# Reading an antibody interface on bS16, one swap at a time

The target is small ribosomal subunit protein bS16, from bacteria: MAVKIRLQRYGSKKRPFYRLVAADSRNKRDGRYLEIIGTYNPLTEPATVKIDEDKAQRWLAEGAQVTDTVKNLFKNAGITKKVN

The starting antibody, heavy chain then light chain, with residues numbered sequentially along each chain: VH: QVQLVQSGAEVKKPGSSVKVSCKASGGTSNFHATSWVRQAPGQGLEWMGWIIIALGHTNYAQKFQGRVIITADESSNTAYMELNSLKSEDTAVYYCAKEIRYRGYRGVLEYSYVLEIWGQGTMVTVSS VL: DIVLTQTPLSLPVSLGDQASISCRSSQSLVGSDGQNVLHWYLQKPGQSPKLLIYKASNRASGVPDRFSGSGSGTDFTLKISRVEAEDLGVYFCSQSKNVGNKTFGAGTKLELK

Folding the sequences together gives this model.
């Protein structure tokens, strides 16, 4: 199973709210996901990202791929794939 | 160091459009908003809108709604501002500006909307 | 819209003077994290604006400690303890509380007497 970690828009056009999700890479972008890993609210000052580190690390350890967009987000949160 | 480099000065006729580019270098986050701010000669600063490149999400100041289009090319880390239906009143220096500050703790990131890094400005002159 | 009113609009000084610039907001500038999201910029002639103070009282990188910011809620002040020639120019306050409609004050021109 190929898993991708991506941002998914949630909420309305005028009040966007985003979820960080693990999803099967074959699924359409519009809805289906395996697990919610975090949230992102761009409409507050400061804009706030909340990531469940344990969930993120588990999916990364299982070989989940991340977009360049999510990779930068994980880097800034201190979430990298652990190496032996 | 983070730098924003804008495209060169332009002279335009009324009724035409202008598209100004702003390329970021030096390791900026695409989750930090990129804003456009203009300044007419001898006048103050006027915020036009922003884009979060990672999301393609834009916000426009009400004054410019319907005339401004802010876009980006994520692969080149470049934002664009297009202003349509130009008038002589649109003669100004156009700046891009970008925040770079964030604060992370215990799985939480906070991105500040402070305009810390500014481009050199692009003079757009609208005259017949 | 959040209106920022700067006073004075022009501030003539001699080098070495203390200078004080006020910015009053039509609404509280306390952000969602409890911080005052009011920022100060200096624009020297022919240059882009430069960030001096962010979130009311924090000096940006490379800003000398003769610059200080204070205030909360709706009333904010920028002070320069000893004006130098390089400090001349136009000072703007700005708010980022309304992320969909950021605004600037009209500016305060710091100039020699």
């Amino acid at each position: 199973m190929a898993v991708k970690i991506r941002l998914q828009r949630y909420g309305s056009k005028k009040r966007p709210f985003y979820r960080l999700v693990a999803a099967d890479s074959r699924n359409k972008r519009d809805g289906r996901y395996l697990e919610i890993i975090g949230t992102y609210n761009p409409l507050t000052e400061p804009a706030t990202v909340k990531i469940d580190e344990d969930k993120a690390q588990r999916w990364l350890a299982e070989g989940a791929q991340v977009t360049d967009t999510v990779k930068n987000l994980f880097k800034n949160a201190g979430i990298t794939k652990k190496v032996n | 160091q983070v730098q924003l480099v804008q495209s060169g000065a332009e002279v335009k006729k009324p009724g035409s459009s202008v598209k100004v580019s702003c390329k970021a270098s030096g390791g900026t986050s695409n989750f930090h908003a990129t804003s456009w701010v203009r300044q007419a000669p001898g006048q103050g600063l006027e915020w036009m809108g922003w884009i979060i490149i990672a999301l393609g999400h834009t916000n426009y100041a009400q004054k410019f709604q319907g005339r401004v289009i802010i876009t980006a090319d994520e692969s080149s880390n470049t934002a664009y501002m297009e202003l349509n239906s130009l008038k002589s009143e649109d003669t100004a220096v156009y700046y891009c500006a970008k925040e770079i500050r964030y604060r992370g703790y215990r799985g939480v990131l906070e991105y500040s909307y402070v305009l810390e890094i500014w481009g050199q400005g692009t003079m757009v002159t609208v005259s017949s | 819209d959040i209106v920022l009113t700067q006073t004075p609009l022009s501030l003539p000084v001699s080098l070495g003077d203390q200078a004080s610039i006020s910015c009053r907001s039509s609404q509280s500038l306390v952000g969602s994290d409890g911080q005052n999201v009011l920022h100060w910029y200096l624009q020297k002639p022919g240059q882009s604006p430069k960030l001096l103070i962010y979130k009311a009282s924090n000096r940006a990188s490379g800003v000398p400690d003769r610059f200080s910011g204070s205030g909360s809620g709706t009333d904010f002040t920028l002070k320069i303890s000893r004006v130098e020639a390089e400090d001349l120019g136009v000072y703007f306050c700005s708010q980022s509380k309304n992320v969909g409609n950021k605004t600037f004050g009209a500016g305060t021109k710091l100039e020699l007497k």

Every structure and every binding outcome described here was computed; none was measured in a laboratory.

## 1. Heavy p.Tyr102Asp with light p.Gly100Arg

The first trial paired two swaps and compared them with the starting antibody, which served as the first baseline. Once heavy p.Tyr102Asp and light p.Gly100Arg were in the sequence, affinity was predicted to be higher.

Heavy Tyr102, in CDR-H3, had hydrogen-bonded to the target's Asn76 and packed against it; Asp102 made only slight contact there. Light Gly100, in CDR-L3, had touched nothing steadily, whereas Arg100 hydrogen-bonded to the backbone of the target's Lys14 and packed on its Leu43. Elsewhere, light Ser32 lost its hydrogen bonds with target Glu45, and light Asp33 lost its packing on target Pro46. The long arginine may have repaid those losses by reaching a loop that glycine could not, but the swaps were tested together, so the credit cannot be divided. Both were carried into the new baseline.

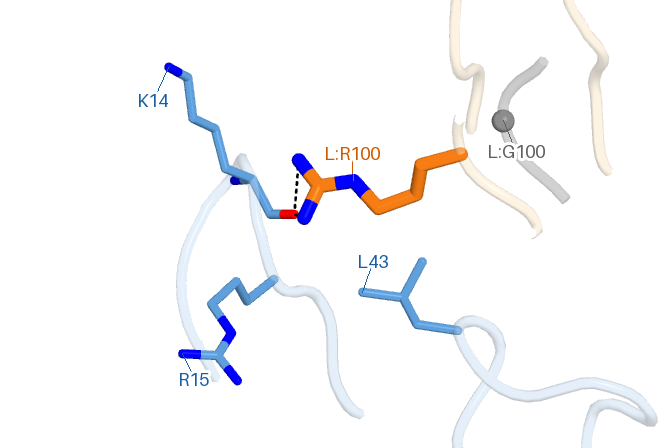
Light p.Gly100Arg near the target's Lys14, Arg15 and Leu43, with the old side chain in gray, the new one in orange and the target's residues in blue. These views use one predicted model apiece and draw its polar contacts as dashes; the description keeps to bonds found in a majority of the models.

## 2. Heavy p.His57Leu

Heavy residue 57 lies in CDR-H2, where His57 packed on the target's Pro16. The p.His57Leu swap was predicted to render the binder more potent at binding the target.

Leu57 kept the contact with Pro16 and added one with the target's Pro42. Nearby, heavy Trp50 began packing on target Leu43, while heavy Tyr113 gave up its packing on target Ala47. A plausible reason for the gain is that leucine, being nonpolar, suits a surface lined with prolines better than the more polar histidine. This swap joined the two from the first trial in the baseline.

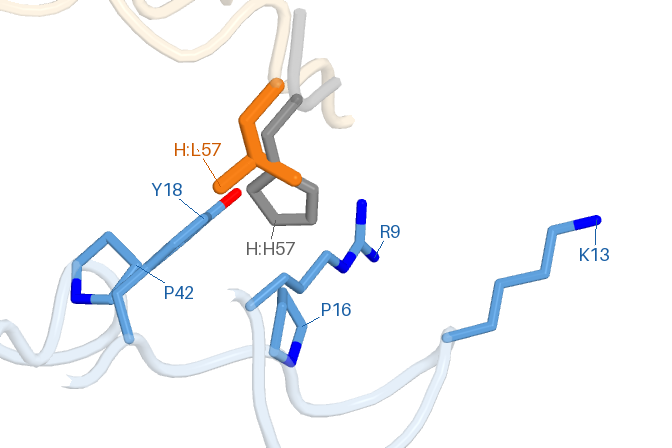
Heavy p.His57Leu, shown with the target's Pro16, Pro42, Tyr18, Arg9 and Lys13.

## 3. Heavy p.Val114Asn

Near the end of CDR-H3, Val114 sat at the edge of the interface, just grazing the target's Glu45. The p.Val114Asn change seemed to hurt, according to the predictions.

Asn114 made no steady contact with the target, and heavy Leu55 picked up packing on target Pro42. Losing so slight a contact hardly accounts for the result, and the contacts offer no better explanation. The baseline kept Val114.

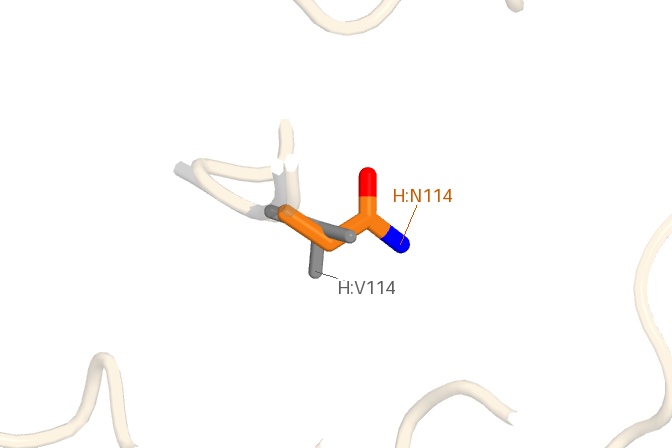
Heavy p.Val114Asn, with no target residue close enough to be drawn.

## 4. Heavy p.Leu57Phe with heavy p.Tyr111Gly

This trial returned to position 57 and also changed Tyr111, in the middle of CDR-H3. What heavy p.Leu57Phe and p.Tyr111Gly produced together, where the target is concerned, was predicted to be far weaker binding.

In the baseline, Leu57 packed on target Pro16 and Pro42. Tyr111 did several jobs: its backbone paired with that of target Ala47, while its side chain packed on Val49 and hydrogen-bonded to Asn76. The variant's placement on the target could not be predicted reliably, so its new contacts cannot be read. Glycine has no side chain with which to replace tyrosine's contacts, which may have contributed, but the trial does not separate the two swaps. Neither was kept.

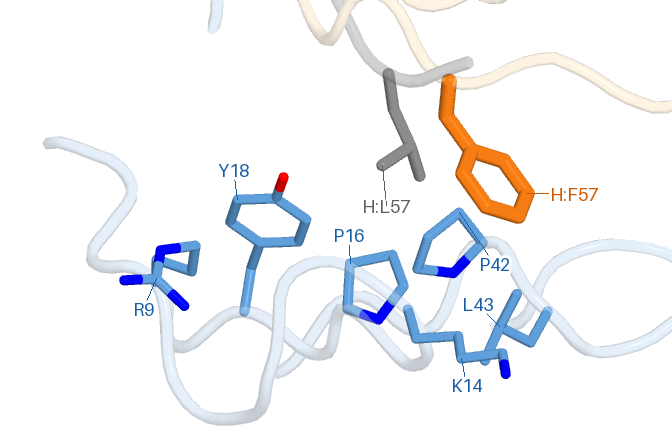
Heavy p.Leu57Phe beside the target's Pro16, Pro42, Leu43, Tyr18, Lys14 and Arg9.

## 5. Heavy p.Ala54Met

Ala54, in CDR-H2, only brushed the target's Thr69. Once heavy p.Ala54Met was in the sequence, affinity was predicted to be essentially unchanged.

The longer Met54 did pack on Thr69, so the swap added a contact without a predicted benefit. One possible reading is that a flexible, nonpolar side chain gains little from a partly polar threonine. Ala54 stayed in the baseline.

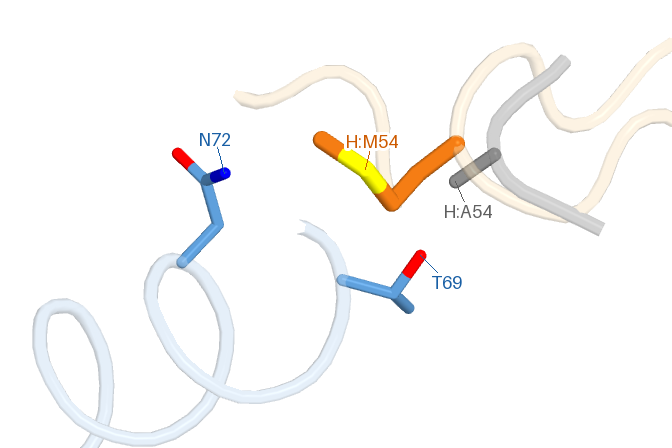
Heavy p.Ala54Met near the target's Thr69 and Asn72.

## 6. Heavy p.Asp102Glu

Position 102 in CDR-H3 now held the aspartate introduced in the first trial. The p.Asp102Glu swap was predicted to render the binder neither more nor less potent at binding the target.

Both side chains made only marginal contact with the target's Asn76. They carry the same negative charge and differ little in length, which fits the flat result. The comparison says nothing about how either would fare against the original tyrosine. The baseline retained Asp102.

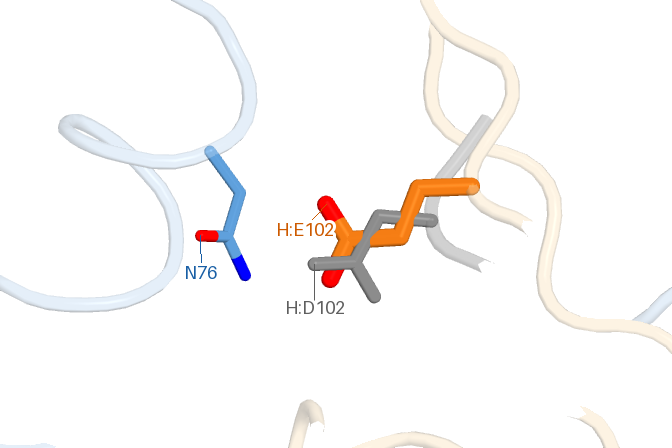
Heavy p.Asp102Glu and the target's Asn76.

## 7. Heavy p.Tyr113Phe

Tyr113, in CDR-H3, used its side chain to hydrogen-bond to the backbone of target Pro42 and its own backbone to hydrogen-bond to target Glu45, on which it also packed. The p.Tyr113Phe change seemed to hurt in the predictions.

Phe113 preserved both interactions with Glu45 but lost the hydrogen bond to Pro42. Heavy Leu55 gained packing on Pro42, evidently without making up the difference. Phenylalanine is tyrosine without the hydroxyl group, so the lost hydrogen bond is the likeliest reason for the drop. Tyr113 remained in the baseline.

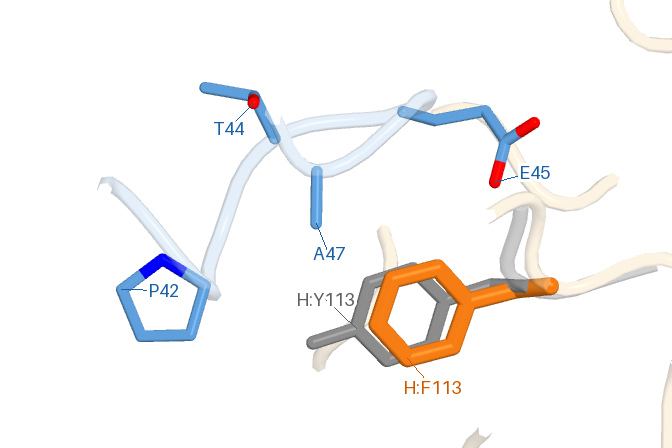
Heavy p.Tyr113Phe with the target's Pro42, Glu45, Thr44 and Ala47.

## 8. Heavy p.Phe31Met

Phe31, in CDR-H1, packed on the target's Tyr40, Thr69 and Leu73. What heavy p.Phe31Met produced, where the target is concerned, was predicted to be unaltered binding.

Met31 kept all three contacts and added Leu7. Against that, heavy Trp50 lost its packing on target Leu43, heavy Leu109 its packing on Val49, and heavy Tyr111 its hydrogen bond to Asn76. Both side chains are large and nonpolar, which may be why one could stand in for the other. Phe31 stayed.

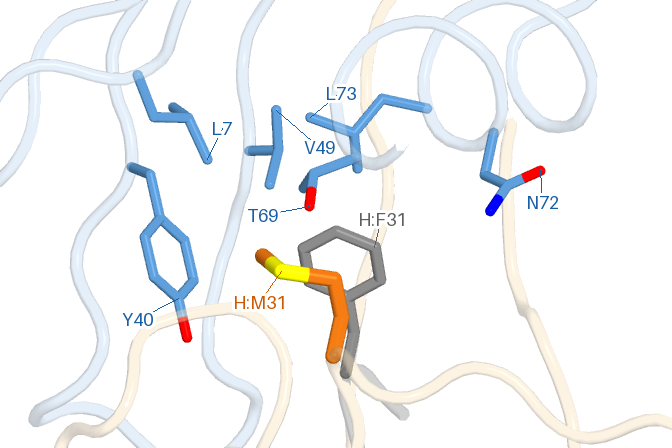
Heavy p.Phe31Met among the target's Tyr40, Thr69, Leu73, Leu7, Val49 and Asn72.

## 9. Heavy p.Leu55Ala with light p.Ser96Trp

Here one swap fell in CDR-H2 and the other in CDR-L3. Once heavy p.Leu55Ala and light p.Ser96Trp were in the sequence, affinity was predicted to be far lower.

Leu55 had packed on target Tyr18 and Tyr40; Ala55 reached only Tyr18. Light Ser96 had hydrogen-bonded to target Glu45 and packed on it, while Trp96 made barely any contact. Heavy Tyr111 also lost its hydrogen bond to Asn76, though heavy Phe31 gained packing on Val49. Light Arg100 was no longer close to the similarly charged target Arg15, which might have been expected to help. Alanine's smaller size fits the lost Tyr40 contact, but the trial cannot say which swap did more harm. Both were dropped.

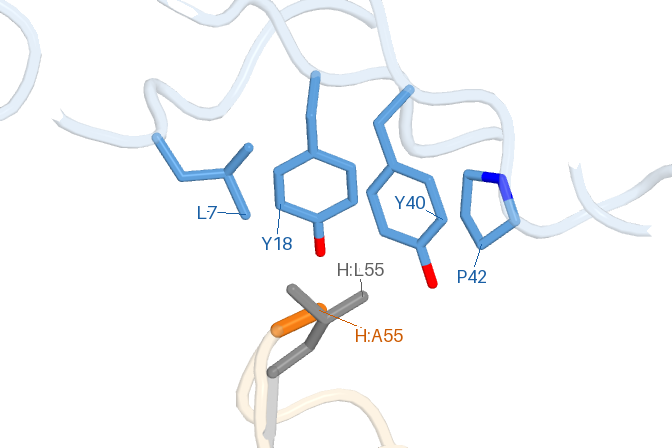
Heavy p.Leu55Ala near the target's Tyr18, Tyr40, Leu7 and Pro42.

## 10. Light p.Asp33Thr

Light Asp33, in CDR-L1, lay at the margin of the interface by target Pro46. The p.Asp33Thr swap was predicted to render the binder neither more nor less potent at binding the target.

Thr33 grazed Pro46 just as lightly. With so little contact before or after, even removing a negative charge apparently mattered little. The baseline kept Asp33.

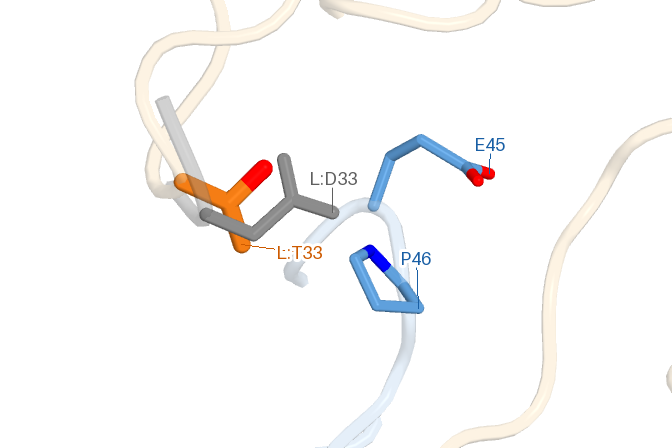
Light p.Asp33Thr beside the target's Pro46 and Glu45.

## 11. Light p.Asn101Ser

Asn101 is next to Arg100 in CDR-L3 but had no steady contact with the target. The p.Asn101Ser change seemed to do nothing, by prediction.

Ser101 had no steady contact either. One small polar residue replaced another away from the target, which is consistent with the result. Asn101 was retained.

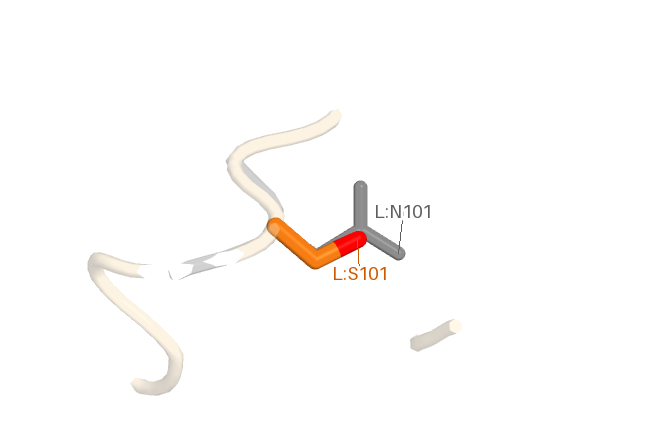
Light p.Asn101Ser, with no target residue close enough to be drawn.

## 12. Light p.Gly31Asp with light p.Val37Ile

Both of these swaps were in CDR-L1. What light p.Gly31Asp and p.Val37Ile produced together, where the target is concerned, was predicted to be far weaker binding.

Gly31 had made no steady contact, while Val37 packed on target Glu45. The variant had no dependable predicted placement, so the contacts cannot explain its fall. Valine to isoleucine is a modest change, whereas aspartate adds a negative charge to a loop near the negatively charged Glu45; that may have counted against it, but neither swap was tested alone. The baseline was unchanged.

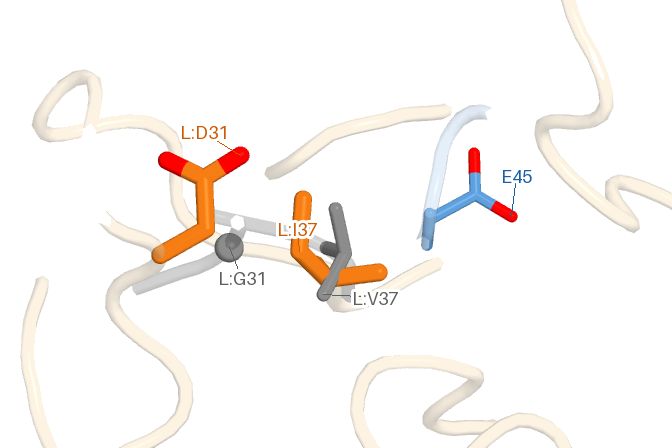
Light p.Gly31Asp and p.Val37Ile laid onto the earlier design's pose, with the target's Glu45.

## 13. Light p.Ser96Lys

Position 96 in CDR-L3 was now changed on its own. Once light p.Ser96Lys was in the sequence, affinity was predicted to be far lower.

Ser96's hydrogen bond to target Glu45 and its packing there gave way to a glancing contact. Heavy Tyr111 again lost its hydrogen bond to Asn76, and light Arg100 again moved out of range of Arg15. Lysine's positive charge might have been expected to attract Glu45, so its greater size may be what spoiled the fit. Ser96 stayed.

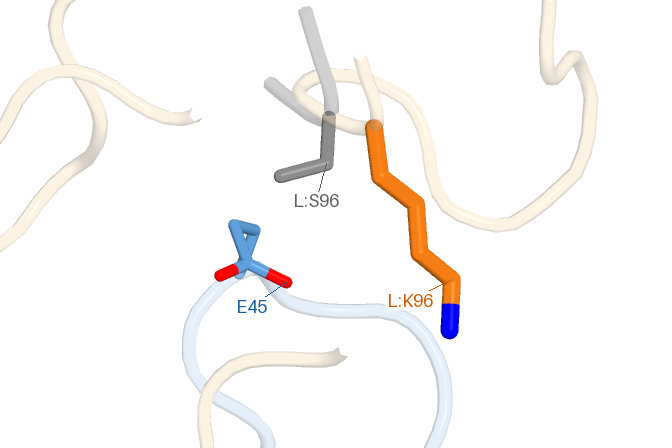
Light p.Ser96Lys and the target's Glu45.

## 14. Heavy p.Phe31Tyr with heavy p.Tyr111Ser

This trial changed CDR-H1 and CDR-H3 together. The p.Phe31Tyr and p.Tyr111Ser swaps were predicted to render the binder far less potent at binding the target.

Phe31 had packed on target Tyr40, Thr69 and Leu73, and Tyr111 had bridged Ala47, Val49 and Asn76. No trustworthy placement emerged for the variant, so the fate of those contacts is unknown. Serine is too small to replace tyrosine's aromatic ring, a possible cause, though the effect of p.Phe31Tyr was not isolated. Both original residues were kept.

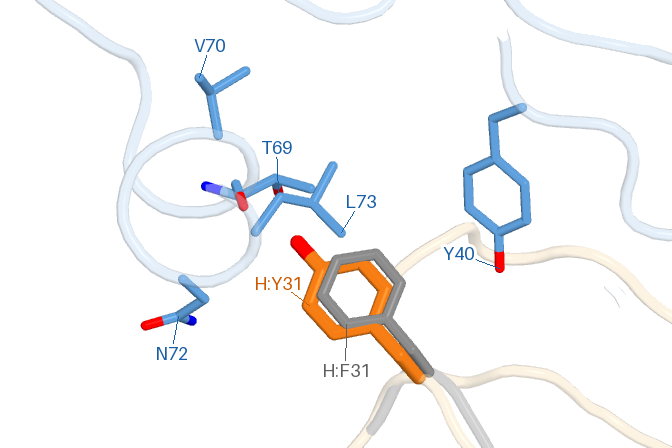
Heavy p.Phe31Tyr laid onto the earlier design's pose, near the target's Tyr40, Thr69, Leu73, Val70 and Asn72.

## 15. Heavy p.Tyr111Arg with light p.Ser32Ala

Tyr111 was changed once more, this time alongside light Ser32 in CDR-L1. The p.Tyr111Arg and p.Ser32Ala changes seemed to hurt badly, again as a prediction.

Arg111 kept the backbone pairing with target Ala47 but lost the packing on Val49 and the hydrogen bond to Asn76. Several contacts appeared: light Ala32 paired through its backbone with Glu45, heavy Arg106 and Gly107 did so with Ala77, and heavy Tyr113 packed on Ala47. These evidently did not compensate. Arginine is long but lacks an aromatic ring, which may explain the lost packing; the partner swap leaves some doubt. Neither was carried forward.

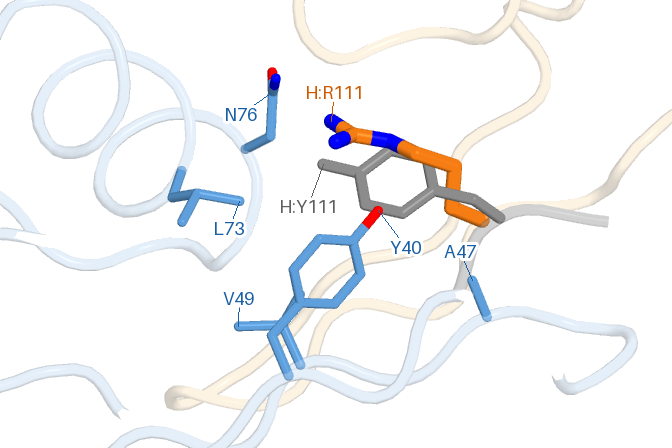
Heavy p.Tyr111Arg with the target's Ala47, Val49, Asn76, Leu73 and Tyr40.

## 16. Heavy p.Gly107Arg with heavy p.Tyr113Glu

Both swaps fell in CDR-H3. What heavy p.Gly107Arg and p.Tyr113Glu produced together, where the target is concerned, was predicted to be far weaker binding.

Gly107 had paired through its backbone with target Ile51, and Tyr113 had engaged Pro42 and Glu45. The variant could not be placed with confidence. Putting a glutamate where Tyr113 met Glu45 would bring two negative charges together, a likely problem, but the bulky arginine could also have contributed. The baseline stood.

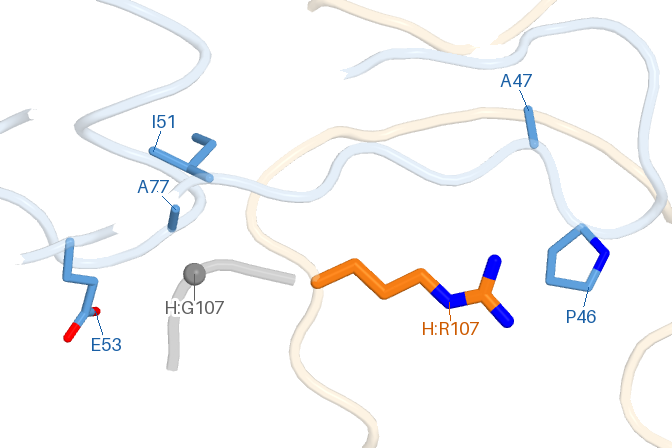
Heavy p.Gly107Arg laid onto the earlier design's pose, near the target's Ile51, Ala47, Pro46, Glu53 and Ala77.

## The best design

The overall best was the baseline set in the second trial, carrying heavy p.Tyr102Asp, heavy p.His57Leu and light p.Gly100Arg. It was predicted to bind far better than the starting antibody, with moderate confidence in its modelled interface: VH: QVQLVQSGAEVKKPGSSVKVSCKASGGTSNFHATSWVRQAPGQGLEWMGWIIIALGLTNYAQKFQGRVIITADESSNTAYMELNSLKSEDTAVYYCAKEIRDRGYRGVLEYSYVLEIWGQGTMVTVSS VL: DIVLTQTPLSLPVSLGDQASISCRSSQSLVGSDGQNVLHWYLQKPGQSPKLLIYKASNRASGVPDRFSGSGSGTDFTLKISRVEAEDLGVYFCSQSKNVRNKTFGAGTKLELK

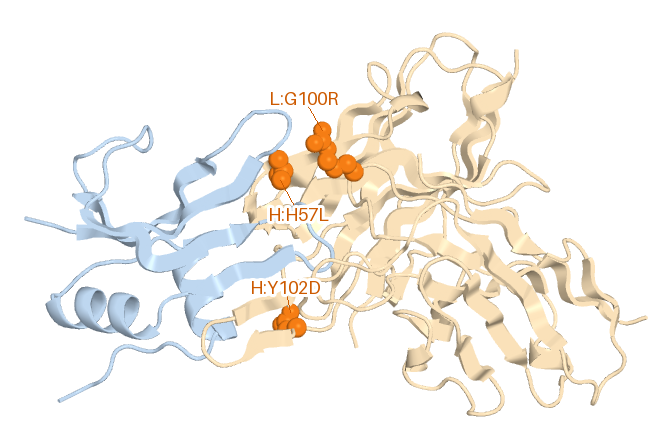
The whole final complex, with the target in pale blue, the binder in pale orange and the side chains that differ from the start as orange spheres.

## What this target wants from a binder

The predictions favor a CDR-H3 that lies along the target's strand, with heavy Gly107, Leu109 and Tyr111 pairing through their backbones with Ile51, Val49 and Ala47. At position 111 they favor tyrosine: glycine, serine and arginine all came with large predicted losses, though always beside another swap. At 113, tyrosine is also favored, and the single change to phenylalanine points to its hydroxyl group as useful.

Around this core, the target appears to want nonpolar side chains. Leucine at heavy 57 suits Pro16 and Pro42, and either phenylalanine or methionine serves at heavy 31. Leucine at heavy 55 looks worth keeping, but its loss was tested only in a pair.

On the light chain, the predictions favor a small serine at 96, where it can meet Glu45; lysine alone was costly there, and tryptophan did no better in company. Arginine at 100 gives a promising reach to Lys14 and Leu43, although its own share of the first gain is unknown.

The changes to avoid are bulk at light 96, loss of the aromatic side chain at heavy 111 and, more tentatively, added negative charge near Glu45. Peripheral positions such as heavy 54 and light 33 and 101 tolerated the swaps tried, so they offer freedom more than affinity. Heavy 114 is a caution: it scarcely touched the target, yet asparagine there was still predicted to weaken binding.